Shaping a minibinder against an integrase DNA-binding domain

We begin with a helical minibinder of 94 residues, modelled against an integrase DNA-binding domain-containing protein from Paracoccaceae. Every structure and binding effect here is a model's prediction, not an experimental finding.

The target: MPKLTKRTIDATEPQVVEFFIWDESIPGFGVRVMPSGRKSFVVQYRAGRRPRRMSLGPSTVLTCDQARTRC

The starting design: MSIKEKILEIYYKMMDKIDEIWEKYGISLSPAHRLFIAGIAANELGKLVKEMAKEKFGKKVDEKKLKKIFKKYIKSNGFDFDEVFDELKEILED

The two are predicted to dock like this:
């Protein structure tokens, strides 16, 4: 799976339920695509019993590289 | 509306709110900016969840307790949404 780009994120259409697009280069880094069409960067990490996701910020504010830096 | 649907609605409303705050005020690595965002987010999310808890579950939740939860999980690199949501589910399903 390729590195996340603005082009890939912008081309992604929302669905009736949320889903994720994961970056190949940084484990756990991805984009949450909400039914509303909102796209937010996330990082998935382990906290004890199961994986958790932290919201890094919307794709309208952060570039992919800025989001990667914040992982 | 089922319990799961009410919780899911709160989930999406919280996600929209934090992203709107970031869109309005920006995101910065500055510690001062982070504290500024944390204060705004705690207030806005606290009010949102308190109102929704009363409206959808008939529960009166302490807004100060909610603000403490939200401030705890606003991190230097983002918002620890899943941890916050787990704490909220315990309060709402209690």
């Amino acid at each position: 799976m390729p590195k996340l780009t603005k082009r890939t994120i912008d081309a992604t259409e929302p669905q009736v339920v949320e889903f994720f697009i994961w970056d190949e280069s940084i484990p756990g880094f991805g984009v949450r695509v909400m039914p509303s069409g909102r796209k937010s960067f996330v990082v998935q990490y382990r906290a004890g019993r199961r994986p958790r996701r932290m919201s890094l910020g919307p794709s309208t504010v952060l570039t992919c590289d800025q989001a990667r830096t914040r992982c | 509306m089922s319990i799961k649907e009410k919780i899911l609605e709160i989930y999406y409303k919280m996600m929209d709110k934090i992203d709107e705050i970031w869109e309005k005020y920006g995101i910065s690595l500055s510690p001062a900016h982070r504290l500024f965002i944390a204060g705004i987010a705690a207030n806005e999310l606290g009010k949102l969840v308190k109102e929704m808890a009363k409206e959808k579950f008939g529960k009166k939740v302490d807004e100060k307790k909610l603000k403490k939860i939200f401030k705890k999980y606003i991190k230097s690199n983002g918002f620890d949404f899943d941890e916050v949501f787990d704490e909220l589910k315990e309060i709402l399903e209690d």

The binder's first helix lies across the target's strands and loops, reaching from Glu18 past Met34 and Arg38 to Pro58. The loop after it meets the target's Val61, Leu62 and Arg70. A later loop and the fourth helix run alongside the target strand bearing Arg52 to Ser55. Each trial makes one or more swaps in the best design so far, which we call the parent.

Trial 1. For this binder, W22F is predicted to hinder binding. In the parent, Trp22 of the first helix rests on the target's Ser55, Leu56, Gly57 and Pro58. With phenylalanine, the model cannot place the binder reliably. Perhaps the smaller ring covers too little of that stretch, and we keep tryptophan.

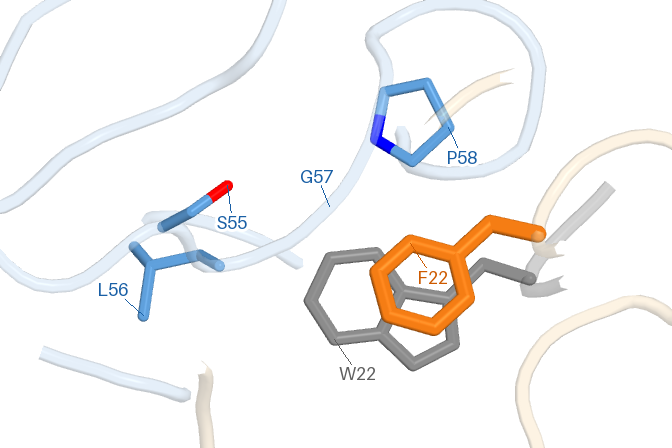
W22F beside the target's Ser55 to Pro58, with the old side chain gray, the new one orange and target residues blue. Throughout, dashed lines are the polar contacts of just the one model drawn; the discussion ignores those that don't recur across predictions.

Trial 2. Versus the parent, the Y12V variant is probably a much weaker binder. Tyr12, earlier in the same helix, leans on the target's Met34 and Pro35, and the variant has no dependable docked structure. Valine is short and a poor helix former, so it may cost both reach and stability.

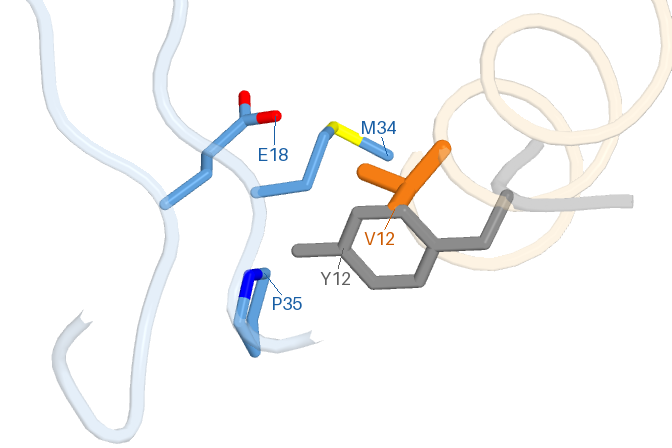
Y12V with the target's Glu18, Met34 and Pro35.

Trial 3. The variant with M15E and I27P, set against the parent, is computed to bind far more weakly. The binder's Met15 sits against the target's Arg32 and Met34, while Ile27, in the loop after the first helix, contacts the target's Val61 and Leu62. The variant's placement is uncertain. Putting a charge at a packed site could be costly, as could constraining the loop with proline, and we cannot separate the two.

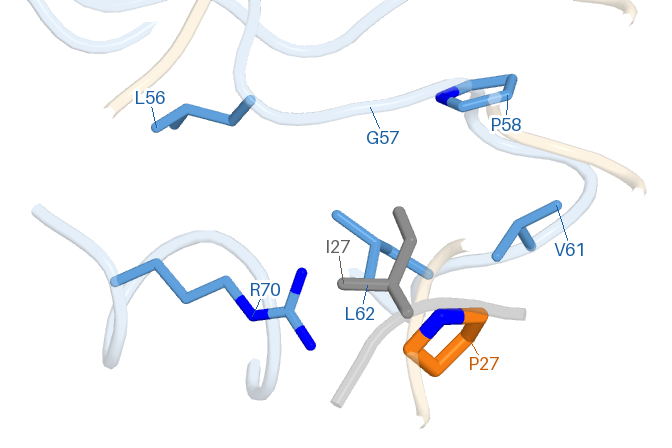
I27P with the target's Leu56 to Pro58, Val61, Leu62 and Arg70.

Trial 4. Predicted affinity after E23R is sharply reduced. Glu23, late in the first helix, forms a salt bridge with the target's Arg38, hydrogen bonds to Thr60 and lies against Pro58 and Val61. No convincing complex emerges with arginine, plausibly because a positive charge now faces Arg38.

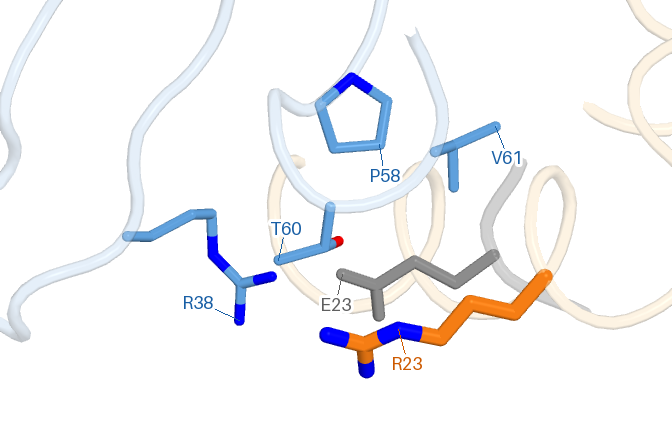
E23R with the target's Arg38, Pro58, Thr60 and Val61.

Trial 5. For the binder carrying Y11K and L29D, the modelled association is favored over the parent's. In the first helix, Tyr11 hydrogen bonds to the target's Glu18 and Arg32, whereas Lys11 forms a salt bridge with Glu18. In the following loop, Leu29 only rests against the target's Arg70, whereas Asp29 pairs with its charge. Elsewhere, the binder's Asp16 gains a hydrogen bond to the target's Ser36, and Asp82 loses its salt bridge to Arg53. Matching charges probably helps, though neither swap can claim the credit alone. Both go into the new parent.

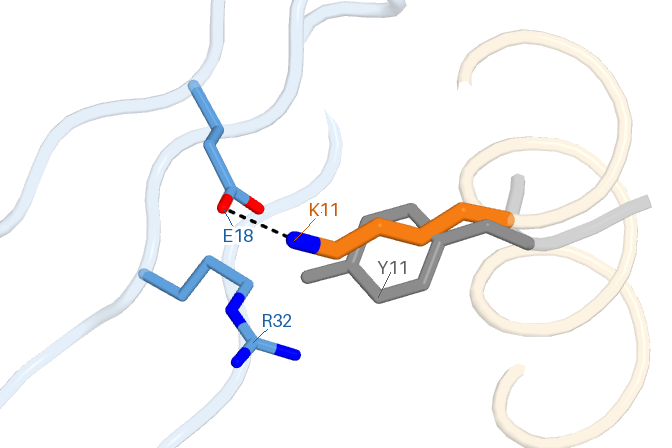
Y11K with the target's Glu18 and Arg32.

Trial 6. In the model, D16W greatly hinders binding. Asp16, midway along the first helix, has that hydrogen bond to the target's Ser36 and a salt bridge to Arg38. Tryptophan touches the same residues but makes neither interaction, suggesting that bulk is a poor substitute for polar pairing here.

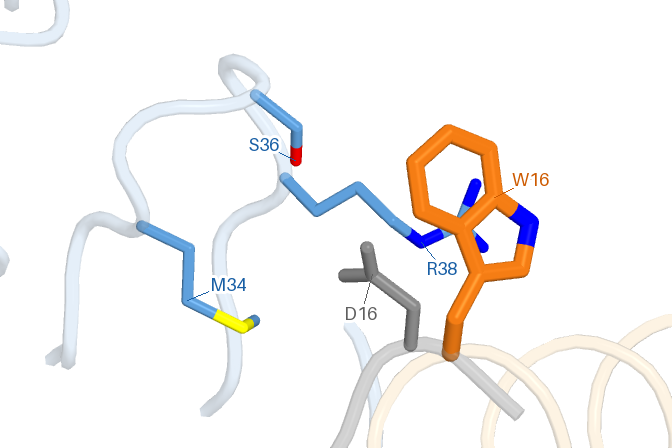
D16W with the target's Met34, Ser36 and Arg38.

Trial 7. The D29E variant is probably about as good a binder as the parent. The binder's Asp29 bridges to the target's Arg70, while the longer glutamate only grazes it. That bridge may matter little, or a nearby negative charge may be enough. The parent keeps aspartate.

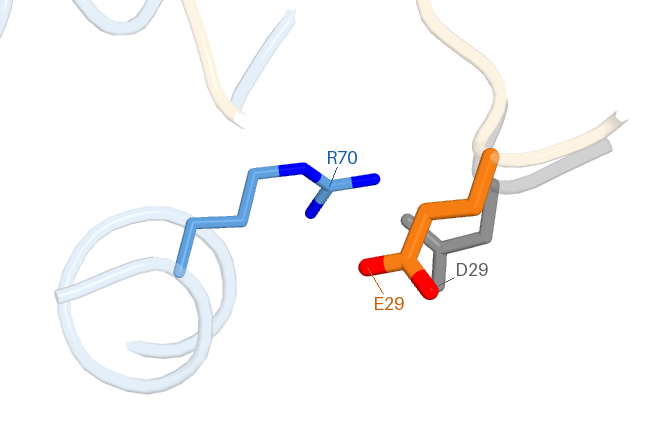
D29E with the target's Arg70.

Trial 8. Set against the parent, D19R gives a far weaker predicted binder. Asp19 of the first helix fits against the target's Arg38 and Pro58 and hydrogen bonds to Ser40. The variant cannot be docked with confidence. Arginine probably crowds this spot and is repelled by Arg38.

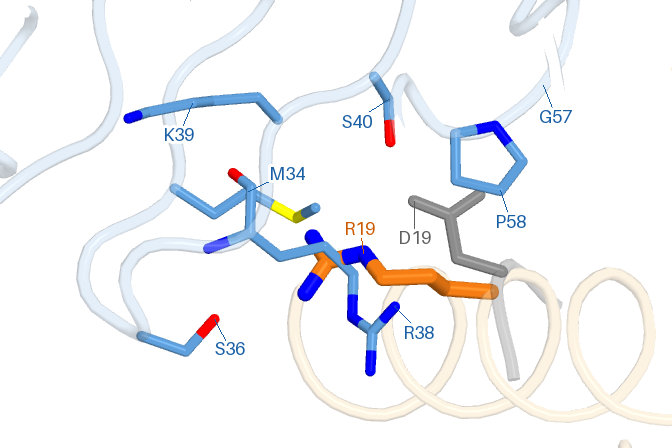
D19R, laid onto the parent's pose, with the target's Met34, Ser36, Arg38 to Ser40, Gly57 and Pro58.

Trial 9. With D16E and D19W together, computed affinity falls steeply. Glu16 keeps the charge but loses the hydrogen bond to the target's Ser36 and scarcely reaches Arg38. Trp19 spreads over the target's Met34, Arg38, Ser40 and Pro58 without aspartate's hydrogen bond, and the binder's Tyr12 slips off the target's Pro35. Either swap could be responsible, but both lengthen side chains where short ones seem to fit.

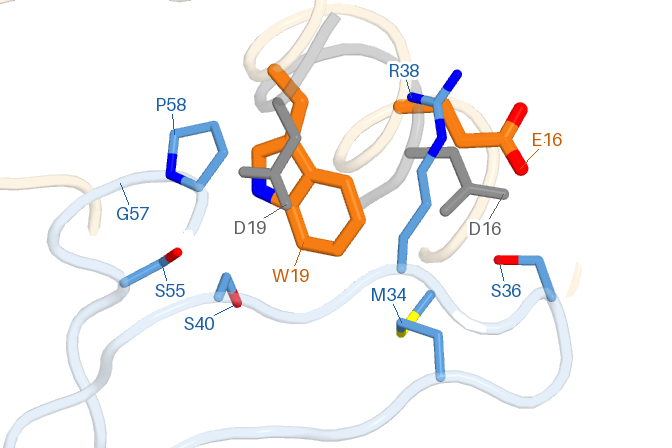
D16E and D19W with target residues including Met34, Ser36, Arg38, Ser40 and Pro58.

Trial 10. For the binder carrying E23Q and F79I, association is predicted to be strongly disfavored relative to the parent. Gln23 retains the hydrogen bond to the target's Thr60 but gives up the salt bridge to Arg38. In the later loop, Ile79 preserves Phe79's backbone hydrogen bond to the target's Ser55, although nearby Asp82 loses its hold on Arg52 and Arg53. The missing charge is a natural suspect, given E23R, but isoleucine may contribute too.

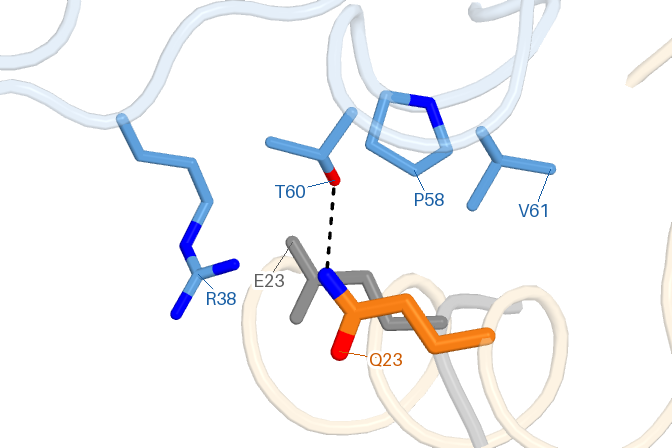
E23Q with the target's Arg38, Pro58, Thr60 and Val61.

Trial 11. Together, Y12I and D82Q are expected to hinder binding severely. In this parent, Tyr12 contacts the target's Glu18 and Pro35 and hydrogen bonds to the Glu18 backbone. Asp82, in the fourth helix, lies against the target's Arg52 and bonds to the Arg53 backbone. The variant has no trustworthy pose. Losing the ring echoes Y12V, but removing an acid beside arginines could also hurt.

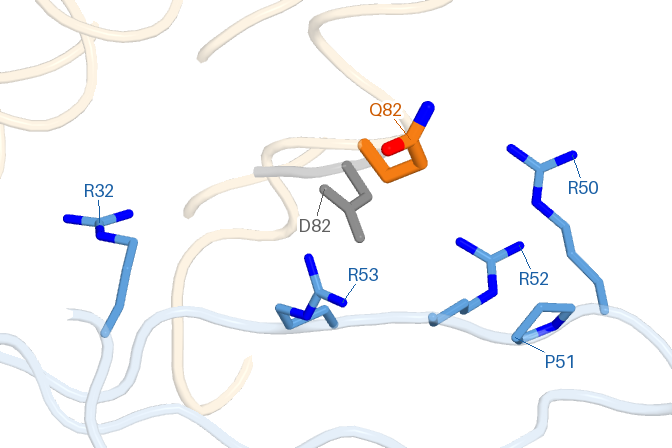
D82Q with the target's Arg32 and Arg50 to Arg53.

Trial 12. Versus the parent, the I27S variant is probably the weaker binder. The binder's Ile27 nestles against the target's Val61 and Leu62, which serine hardly reaches. This nonpolar patch appears to want a hydrophobic partner of some size.

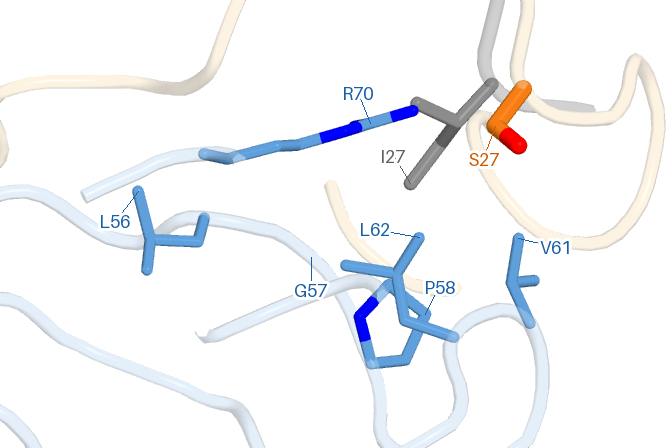
I27S with the target's Leu56 to Pro58, Val61, Leu62 and Arg70.

Trial 13. The D16L variant is modelled as a much weaker binder than the parent. Leucine touches the target's Arg38 but forms neither aspartate's salt bridge nor its hydrogen bond to Ser36. The binder's Asp19 picks up a bridge to Arg38, apparently without compensating. Since leucine is much smaller than tryptophan, bulk alone is unlikely to explain the losses at position 16.

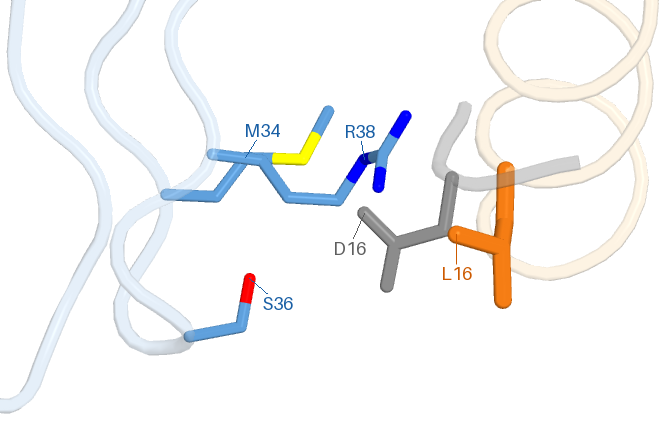
D16L with the target's Met34, Ser36 and Arg38.

Trial 14. Predicted affinity after M15L is improved. The binder's Leu15 sits against the target's Arg32 and Met34 just as methionine does, so the contacts do not explain the gain. Leucine has fewer rotatable bonds and may be cheaper to fix in place. It joins the parent.

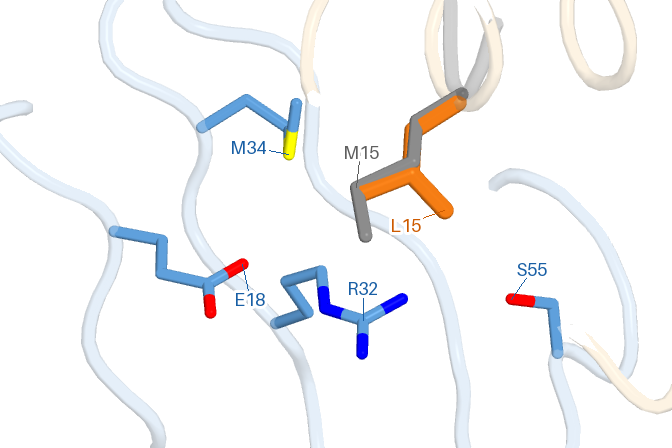
M15L with the target's Glu18, Arg32, Met34 and Ser55.

Trial 15. For the binder carrying F79K, the computed association is favored over the parent's. Lys79 keeps the loop's backbone hydrogen bond to the target's Ser55 and adds packing against Met54. The binder's Asp80 and Asp82 gain salt bridges to the target's Arg52 and Arg32, respectively, while Asp16 loses its bridge to Arg38 and Asp19 its bond to Ser40. The benefit may come from lysine's long carbon chain and the reseated acids next to it. We carry this swap forward.

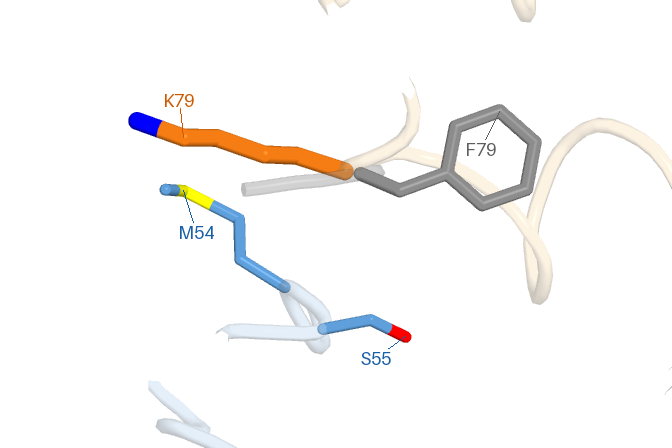
F79K with the target's Met54 and Ser55.

Trial 16. For this binder, F81L is predicted to hinder binding greatly. Phe81, in the fourth helix, only brushes the target's Arg32 and Ser55, and leucine has similarly little contact. Yet the backbone hydrogen bond between the binder's Lys79 and the target's Ser55 disappears. The ring may therefore support the binder's local shape.

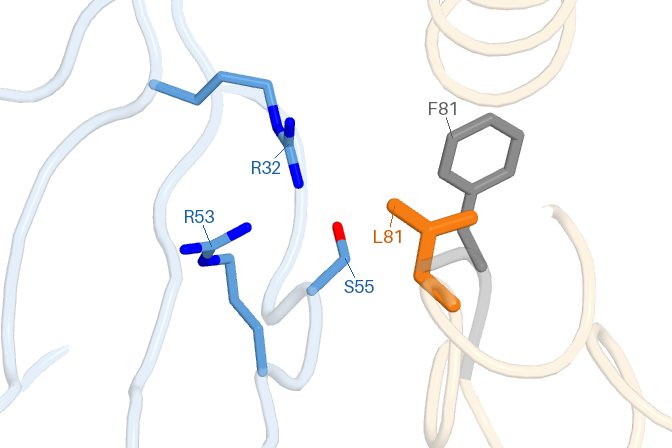
F81L with the target's Arg32, Arg53 and Ser55.

Trial 17. Versus the parent, the F81Y variant is probably the weaker binder. Tyr81 makes no lasting contact with the target. The Lys79 backbone bond goes again, as does the bridge from the binder's Asp80 to the target's Arg52. Keeping a ring seems less costly than leucine, but the added hydroxyl may still unsettle this segment.

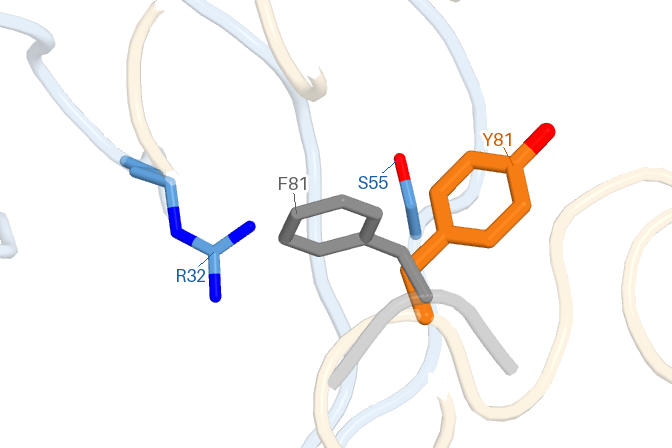
F81Y with the target's Arg32 and Ser55.

The best design overall comes from trial 15 and carries Y11K, M15L, L29D and F79K. Its interface is modelled with confidence, and it is predicted to bind far better than the starting design.

The final design: MSIKEKILEIKYKMLDKIDEIWEKYGISDSPAHRLFIAGIAANELGKLVKEMAKEKFGKKVDEKKLKKIFKKYIKSNGKDFDEVFDELKEILED

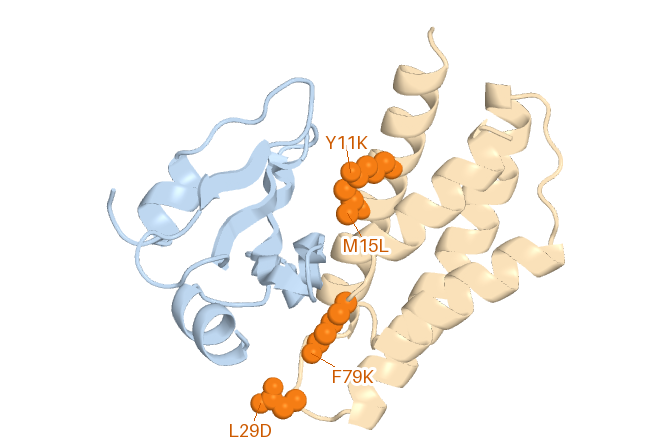
The final complex, with the target pale blue, the binder pale orange and side chains that differ from the start as orange spheres.

So what does this target want? The predictions favor acids facing its arginines, with nonpolar packing in between. On the first helix, that means short aspartates at 16 and 19 and glutamate at 23, around the target's Ser36, Arg38 and Thr60. The packing comes from the binder's Tyr12 on Pro35, Leu15 on Met34, Trp22 on Pro58, and Ile27 on Val61 and Leu62. Lys11 opposite the target's Glu18 and Asp29 opposite Arg70 are favored as a pair, and glutamate serves about as well at 29.

At the other contact region, the predictions favor Lys79 with its backbone bonded to the target's Ser55, and Phe81 as its apparent support. The binder's Asp80, Asp82 and Glu83 meet the target's arginines there, though no trial isolates their roles. The models argue against arginine at 19 or 23, hydrophobic side chains at 16, and smaller ones at 12, 22 or 27. They also warn against treating a residue such as Phe81 as free to change just because it makes little contact with the target.